Biochemist: A glycine sits exposed on a helix at this site, leaving a patch of backbone open among acidic side chains. The target is a DUF2236 domain-containing protein from Actinomycetes, and the binder is a nanobody.

Target sequence: MPEPVPPLLATALTEPPRPQRAFVWEPAGWRTEMHDLPEVQRMLDDLPARVDRGLIRQRVLDELDEGRILSAFVGAMVWGYGDRGYGPVRVRWVLTGVKQGAHTASVRGDVPGLLSDAVEVVRAKGAVEGFRFMANAGRLKYLASAFFTKWLYFASALDSPDDARAAPILDKQVHDWLDDHAGVTLDISRTHEYRRYLDVLTRWGDRFARTPVQVEQVIFSLASGRG

Starting nanobody: EVQLVESGGGLVQPGGSLRLSCAASDYDSSNLSYGWYRQAPGKGREFVAAIFRNGLTIYADSVKGRFTISRDNSKNTVYLQMNSLRAEDTAVYYCAAKDFLTGKYAYWGQGTQVTVSS

In silico complex, binder last:
Amino acid sequence: MPEPVPPLLATALTEPPRPQRAFVWEPAGWRTEMHDLPEVQRMLDDLPARVDRGLIRQRVLDELDEGRILSAFVGAMVWGYGDRGYGPVRVRWVLTGVKQGAHTASVRGDVPGLLSDAVEVVRAKGAVEGFRFMANAGRLKYLASAFFTKWLYFASALDSPDDARAAPILDKQVHDWLDDHAGVTLDISRTHEYRRYLDVLTRWGDRFARTPVQVEQVIFSLASGRG
Amino acid sequence: EVQLVESGGGLVQPGGSLRLSCAASDYDSSNLSYGWYRQAPGKGREFVAAIFRNGLTIYADSVKGRFTISRDNSKNTVYLQMNSLRAEDTAVYYCAAKDFLTGKYAYWGQGTQVTVSS
């Protein structure tokens, strides 16, 4: 049954889209944890002190165009963890596949390839198949759907930050907001639940001439105060 | 360290079919993802199709429904079945394999010529 648009969301969707509010990120932890990855270090050195979704999107796409998969991924994760200090360590776990000794362990030999395959899948087959890939054959230890949907979003927002074909993010804040304000409770680990999510965003967005990503961005802004 | 050799190219009339093969010489146990690319004279190399480690396939829009990528792991060989060929399919076709340490298509064959002409 179609879920109704929550009144708070409906009001926000009638307003012109607004850019994400920029935030300050802390480079030191990222530089420390990515110590053995010179191209990532260069990307980190190039980022300004304040970042937002649009700036990071462009950087990720530029890195992908140059074949620098790990730099693209780390850039997405800098945005994904925001100003939280534990992000670099968590991303190091993803890259190495271990928690204990992660700082000194090498990047796991299949991580760049699987991240690269996910980019190709989401671009060619869309958001749901990108999700299915990262939840199954392309699964990376310690990288759950709240963060791999961020990777899928940045990899697929090719024409604009609001690309109709881009994979919308489904993180904890968006999930909790939907549960609290729309009566939409999703198991964010399951592909068919992500399909349901995309269907809901599409139906709600259609009423306001908004793409699924635009709806997700408004929900994120309402949930977090950041956008 | 992976060597790729393409074969099966040739001259074919429009509407015809060809099957390209890509033999991999050093196929390690971790499975690789493979792609076919093509380059027409005076143009850049363009993507045609890919097959991933799990068998999922993707295609460029220009070849969907006409081309099929597949693999035979027992022969360490990747194939491109090309049907309903058109003049614009004329190109050198390259097989490529992804280096999972970098995420790039780093291993390339020397290519095989496909010519579609009346």

How do they meet?

Structural biologist: That glycine is target G113, which pairs backbone to backbone with F100 in the binder's CDR3. Binder K98 forms salt bridges with target D117 and E120, while CDR2 rests against target V121, A124 and K125. Numbering is sequential along each chain, with no antibody scheme. All structures and outcomes here are computed predictions about the interface, not measurements.

Biochemist: Each mutant is built on, and compared with, the best design so far, the incumbent. What does L56T do?

Structural biologist: It is predicted to be deleterious. This CDR2 leucine lies against target V121 and K125, whereas threonine finds no stable partner. The backbone of binder T57 gains a hydrogen bond to target K125, apparently too little to replace the hydrophobic packing.

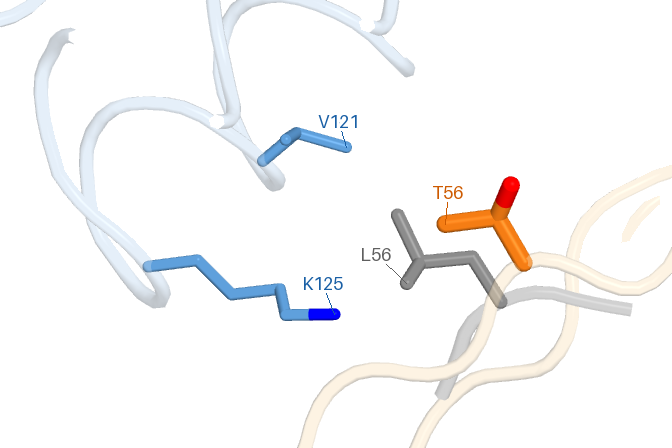
L56T beside target V121 and K125, with the old side chain gray, the new one orange and target residues blue. These views use one predicted model apiece and draw its polar contacts as dashes; a bond that most other predictions lack is treated as absent in the text.

Biochemist: And F100L, in CDR3?

Structural biologist: The prediction is strongly deleterious. Besides its backbone bond, the phenylalanine covers target D110, G113 and L114. With leucine, the nanobody cannot be placed reliably, so I can only infer that a short, branched side chain fits this patch poorly.

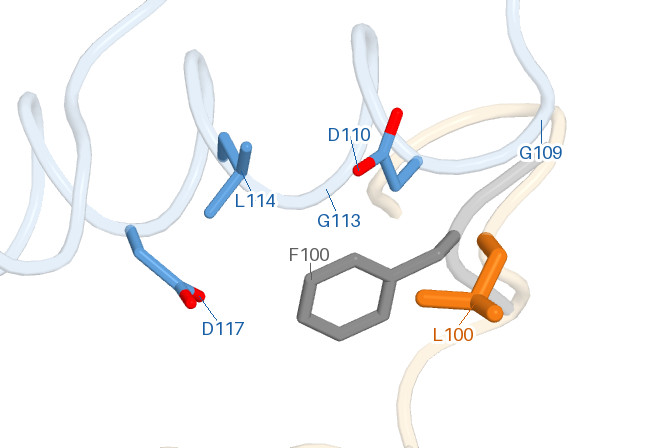
F100L with target D110, G113 and L114.

Biochemist: What about N54K+G103P+K104L?

Structural biologist: Together they are predicted to be strongly deleterious. In the incumbent, binder N54 touches target A137, binder K104 touches target G67, and the backbone of binder G103 hydrogen-bonds to target S116. Proline could distort that backbone, but the mutant has no dependable pose, and no change can be blamed individually.

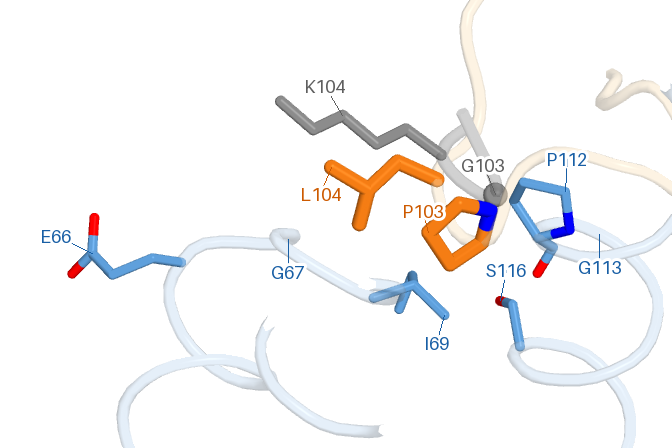
G103P and K104L overlaid on the incumbent's pose, near target G67 and S116.

Biochemist: How does S33G+L56W+Y105K fare?

Structural biologist: It comes out as strongly deleterious, with no trustworthy model of the complex. It removes the side chains that hydrogen-bond from binder S33, in CDR1, to target D117 and from binder Y105, in CDR3, to target E120. It also puts a bulky ring where leucine meets target V121. Any of these could matter.

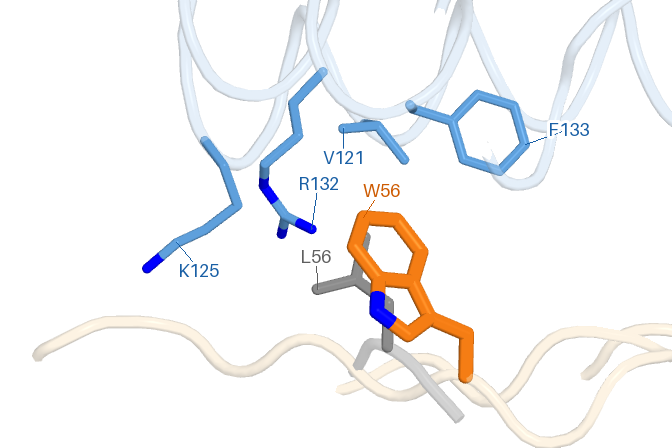
L56W with target V121, K125, R132 and F133.

Biochemist: Take L56P+F100I+K104R.

Structural biologist: That is predicted to be strongly deleterious too, and its placement is uncertain. Arginine keeps the charge near target G67, but proline constrains CDR2, and isoleucine replaces the ring over target G113 with a branched chain. The latter recalls F100L, though its effect is not isolated here.

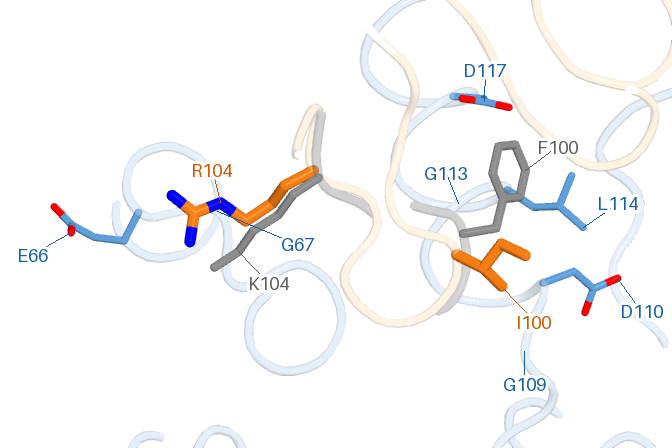
F100I and K104R with target G67, D110, G113 and L114.

Biochemist: What happens with I58V?

Structural biologist: The predicted effect is strongly deleterious. This CDR2 isoleucine packs against target E120, A124 and K125. Valine is only one carbon smaller, yet no convincing pose emerges, which suggests that isoleucine's full reach is needed to meet the helix.

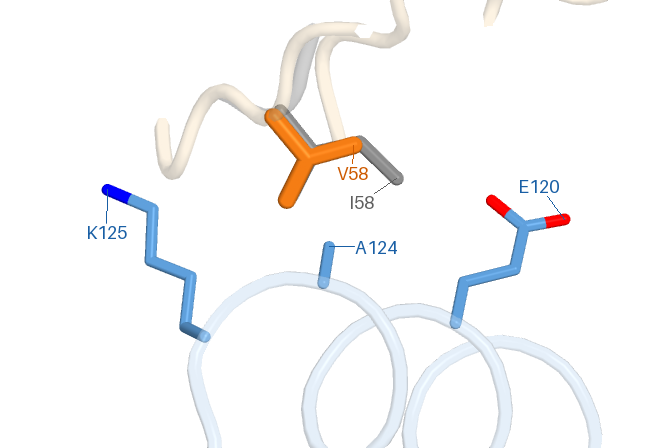
I58V beside target E120, A124 and K125.

Biochemist: And F100Y?

Structural biologist: It is predicted to be beneficial and becomes the incumbent. Tyrosine keeps the packing on target D110, G113 and L114 and the backbone bond. It also reaches target D117, touching it and forming a hydrogen bond, while binder S33 loses its own bond to that aspartate. A hydroxyl suits a carboxylate, and the exchange seems favorable overall.

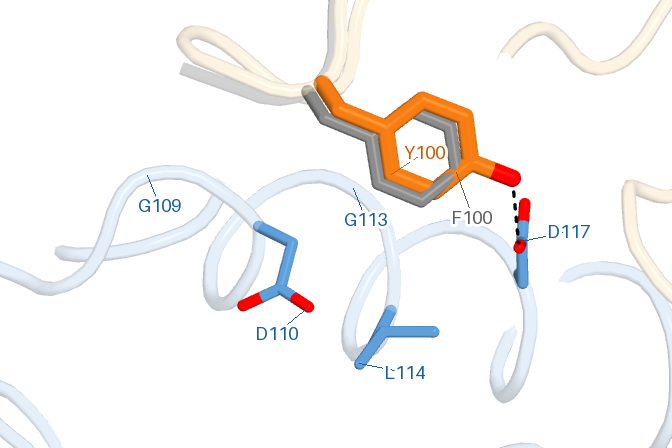
F100Y with target D110, G113, L114 and D117.

Biochemist: From there, what does Y100H+K104R+Y105N do?

Structural biologist: It is predicted to be strongly deleterious. The binder gives up the tyrosines that bond to target D117 and E120, and no longer settles into a reliable position. Histidine and asparagine can form hydrogen bonds but may be too short here. Arginine's part cannot be separated from theirs.

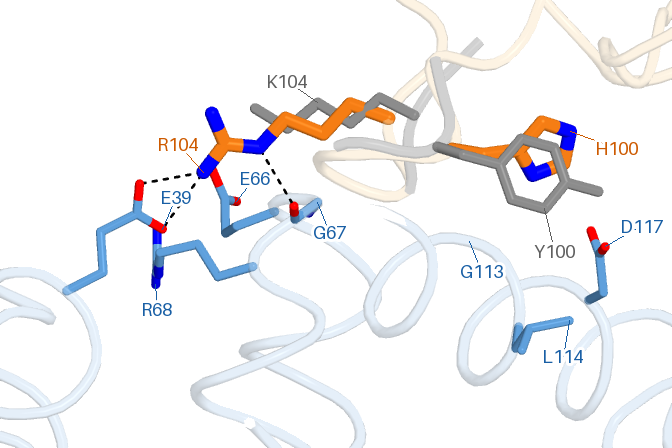
Y100H and K104R with target E66, G67, G113 and D117.

Biochemist: What about Y100D+L101P+Y105N?

Structural biologist: Again the prediction is strongly deleterious, with the pose unresolved. Aspartate would bring negative charge near target D110 and D117. Proline could disturb the backbone hydrogen bond from binder L101 to target G109, and asparagine removes the ring lying on target E120. Each is a plausible cause.

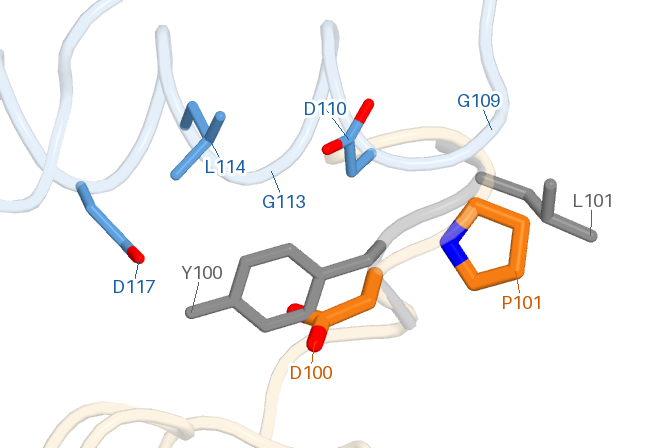
Y100D and L101P with target G109, D110 and D117.

Biochemist: And R53K+Y100W+K104F?

Structural biologist: This combination is predicted to be strongly deleterious. Binder R53, in CDR2, forms a salt bridge with target D110, and lysine keeps its charge but alters its geometry. The other changes add bulk near target G113 and G67. Without a credible pose, I cannot say which matters.

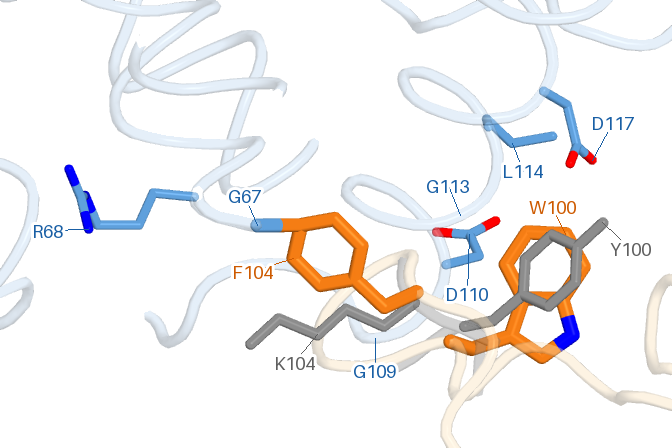
Y100W and K104F with target G67, D110, G113 and D117.

Biochemist: How does N54M+L56I+Y100M fare?

Structural biologist: It is predicted to be beneficial, and all three changes are carried forward. Binder M54 still touches target A137, while binder I56 shifts from target V121 and K125 to F133. Binder M100 loses tyrosine's contact with target D117 but keeps the remaining packing and the backbone bond, perhaps because a flexible, unbranched chain fits where leucine does not.

Elsewhere, binder S33 regains its bond to target D117, binder R53 now leans on target L114, and the backbone of binder T57 bonds to target K125. No single change can take the credit.

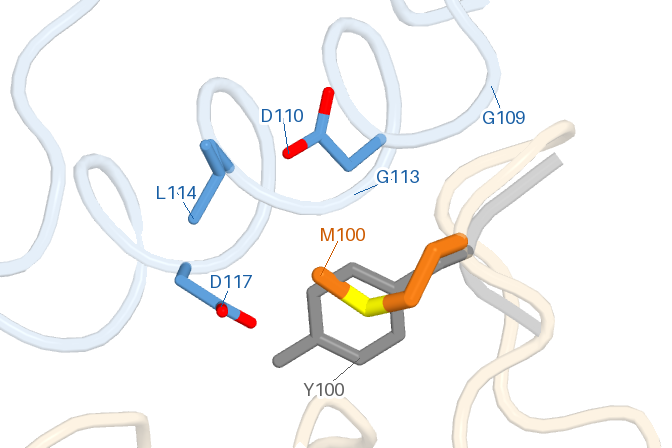
Y100M with target D110, G113, L114 and D117.

Biochemist: What does K98Y do to this incumbent?

Structural biologist: Its predicted effect is strongly deleterious. The CDR3 lysine lies along target G113 and S116, hydrogen-bonds to that serine, and pairs with target D117 and E120. Tyrosine yields no reliable complex, probably because a neutral ring cannot replace a positive charge between those acids.

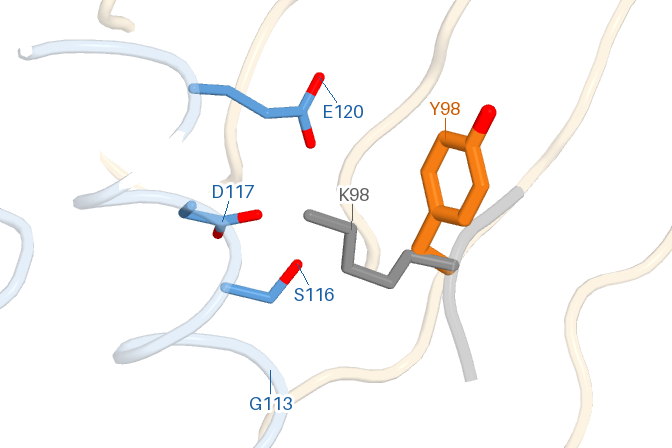
K98Y overlaid on the incumbent's pose, with target S116, D117 and E120.

Biochemist: Take F52L+T57L+K104N.

Structural biologist: That mutant is predicted to be deleterious. In CDR2, binder L52 keeps phenylalanine's contacts with target D117 and E120 but loses target V121, and binder I58 slips away from target K125. Binder L57 retains the backbone bond to that lysine, and binder N104 adds a hydrogen bond to the backbone of target G67. The lost packing may outweigh that gain.

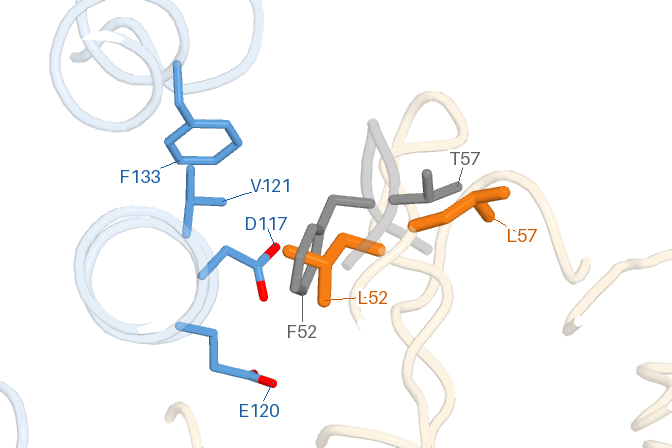
F52L and T57L with target D117, E120, V121 and F133.

Biochemist: And G103Q?

Structural biologist: The prediction is strongly deleterious. This glycine's backbone bonds to target S116, and with glutamine the binder's position becomes uncertain. The loop may need a conformation that favors glycine, or may lack room for a side chain. Either would also fit the earlier mutant containing G103P.

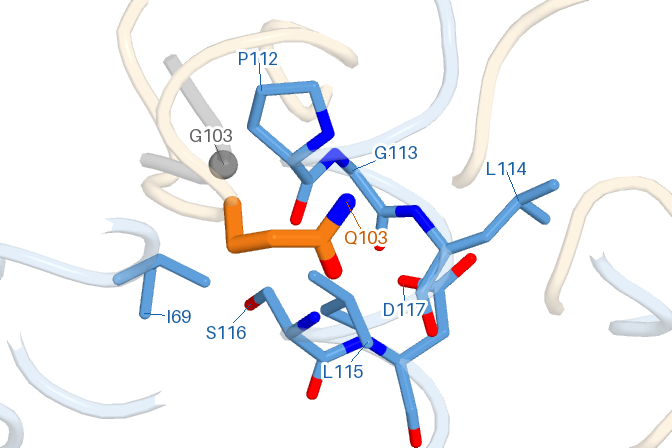
G103Q overlaid on the incumbent's pose, near target I69, P112 and S116.

Biochemist: What about I58W+M100Q+T102Q?

Structural biologist: It is predicted to be strongly deleterious, with no well-defined pose. Tryptophan may crowd target E120, V121, A124 and K125, where the isoleucine now sits, and glutamine puts a polar amide near target L114. Binder T102 only grazes target G67, I69 and P112, so its contacts explain little.

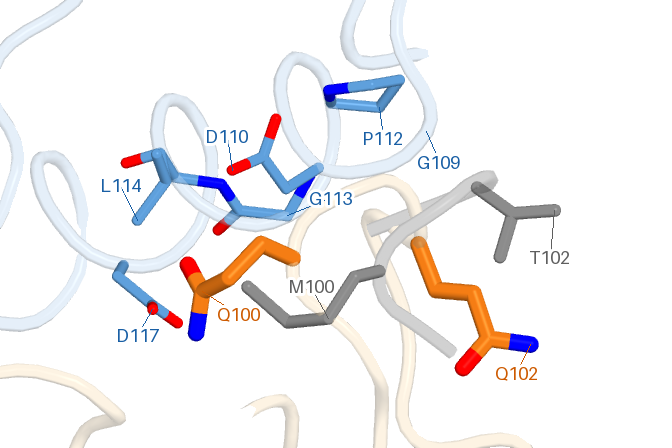
M100Q and T102Q overlaid on the incumbent's pose, with target D110, P112, G113 and L114.

Biochemist: Which design is best overall?

Structural biologist: The one carrying N54M+L56I+F100M relative to the start, reached by way of F100Y. It is predicted to be far better than the starting nanobody, and its interface is modelled with confidence.

Final sequence: EVQLVESGGGLVQPGGSLRLSCAASDYDSSNLSYGWYRQAPGKGREFVAAIFRMGITIYADSVKGRFTISRDNSKNTVYLQMNSLRAEDTAVYYCAAKDMLTGKYAYWGQGTQVTVSS

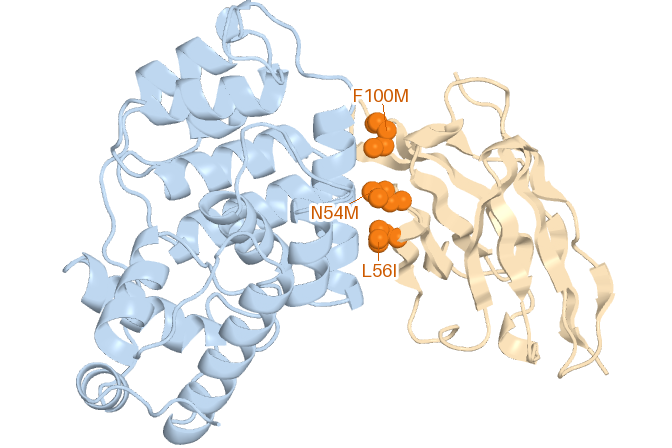
The final complex, with the target pale blue, the binder pale orange and the side chains changed by N54M+L56I+F100M as orange spheres.

Biochemist: So what does this target want from a binder?

Structural biologist: The predictions favor positive and polar partners for its acids: binder K98 between target D117 and E120, binder R53 at target D110, and hydroxyls at binder S33 and Y105. Of these, only K98 is changed in isolation. They also favor a CDR3 whose backbone bonds to target G109, G113 and S116, with glycine at binder position 103. At binder position 100, tyrosine beats phenylalanine, and methionine serves well alongside M54 and I56. In CDR2, they favor a hydrophobic face, with binder F52 and I58 on the helix around target V121, binder I56 on target F133 and binder M54 on target A137.

In the binder, the predictions argue against leucine at 100, valine at 58, threonine at 56, tyrosine at 98 and glutamine at 103. Prolines and tryptophans in the contact loops also look risky, although they appear only alongside other changes.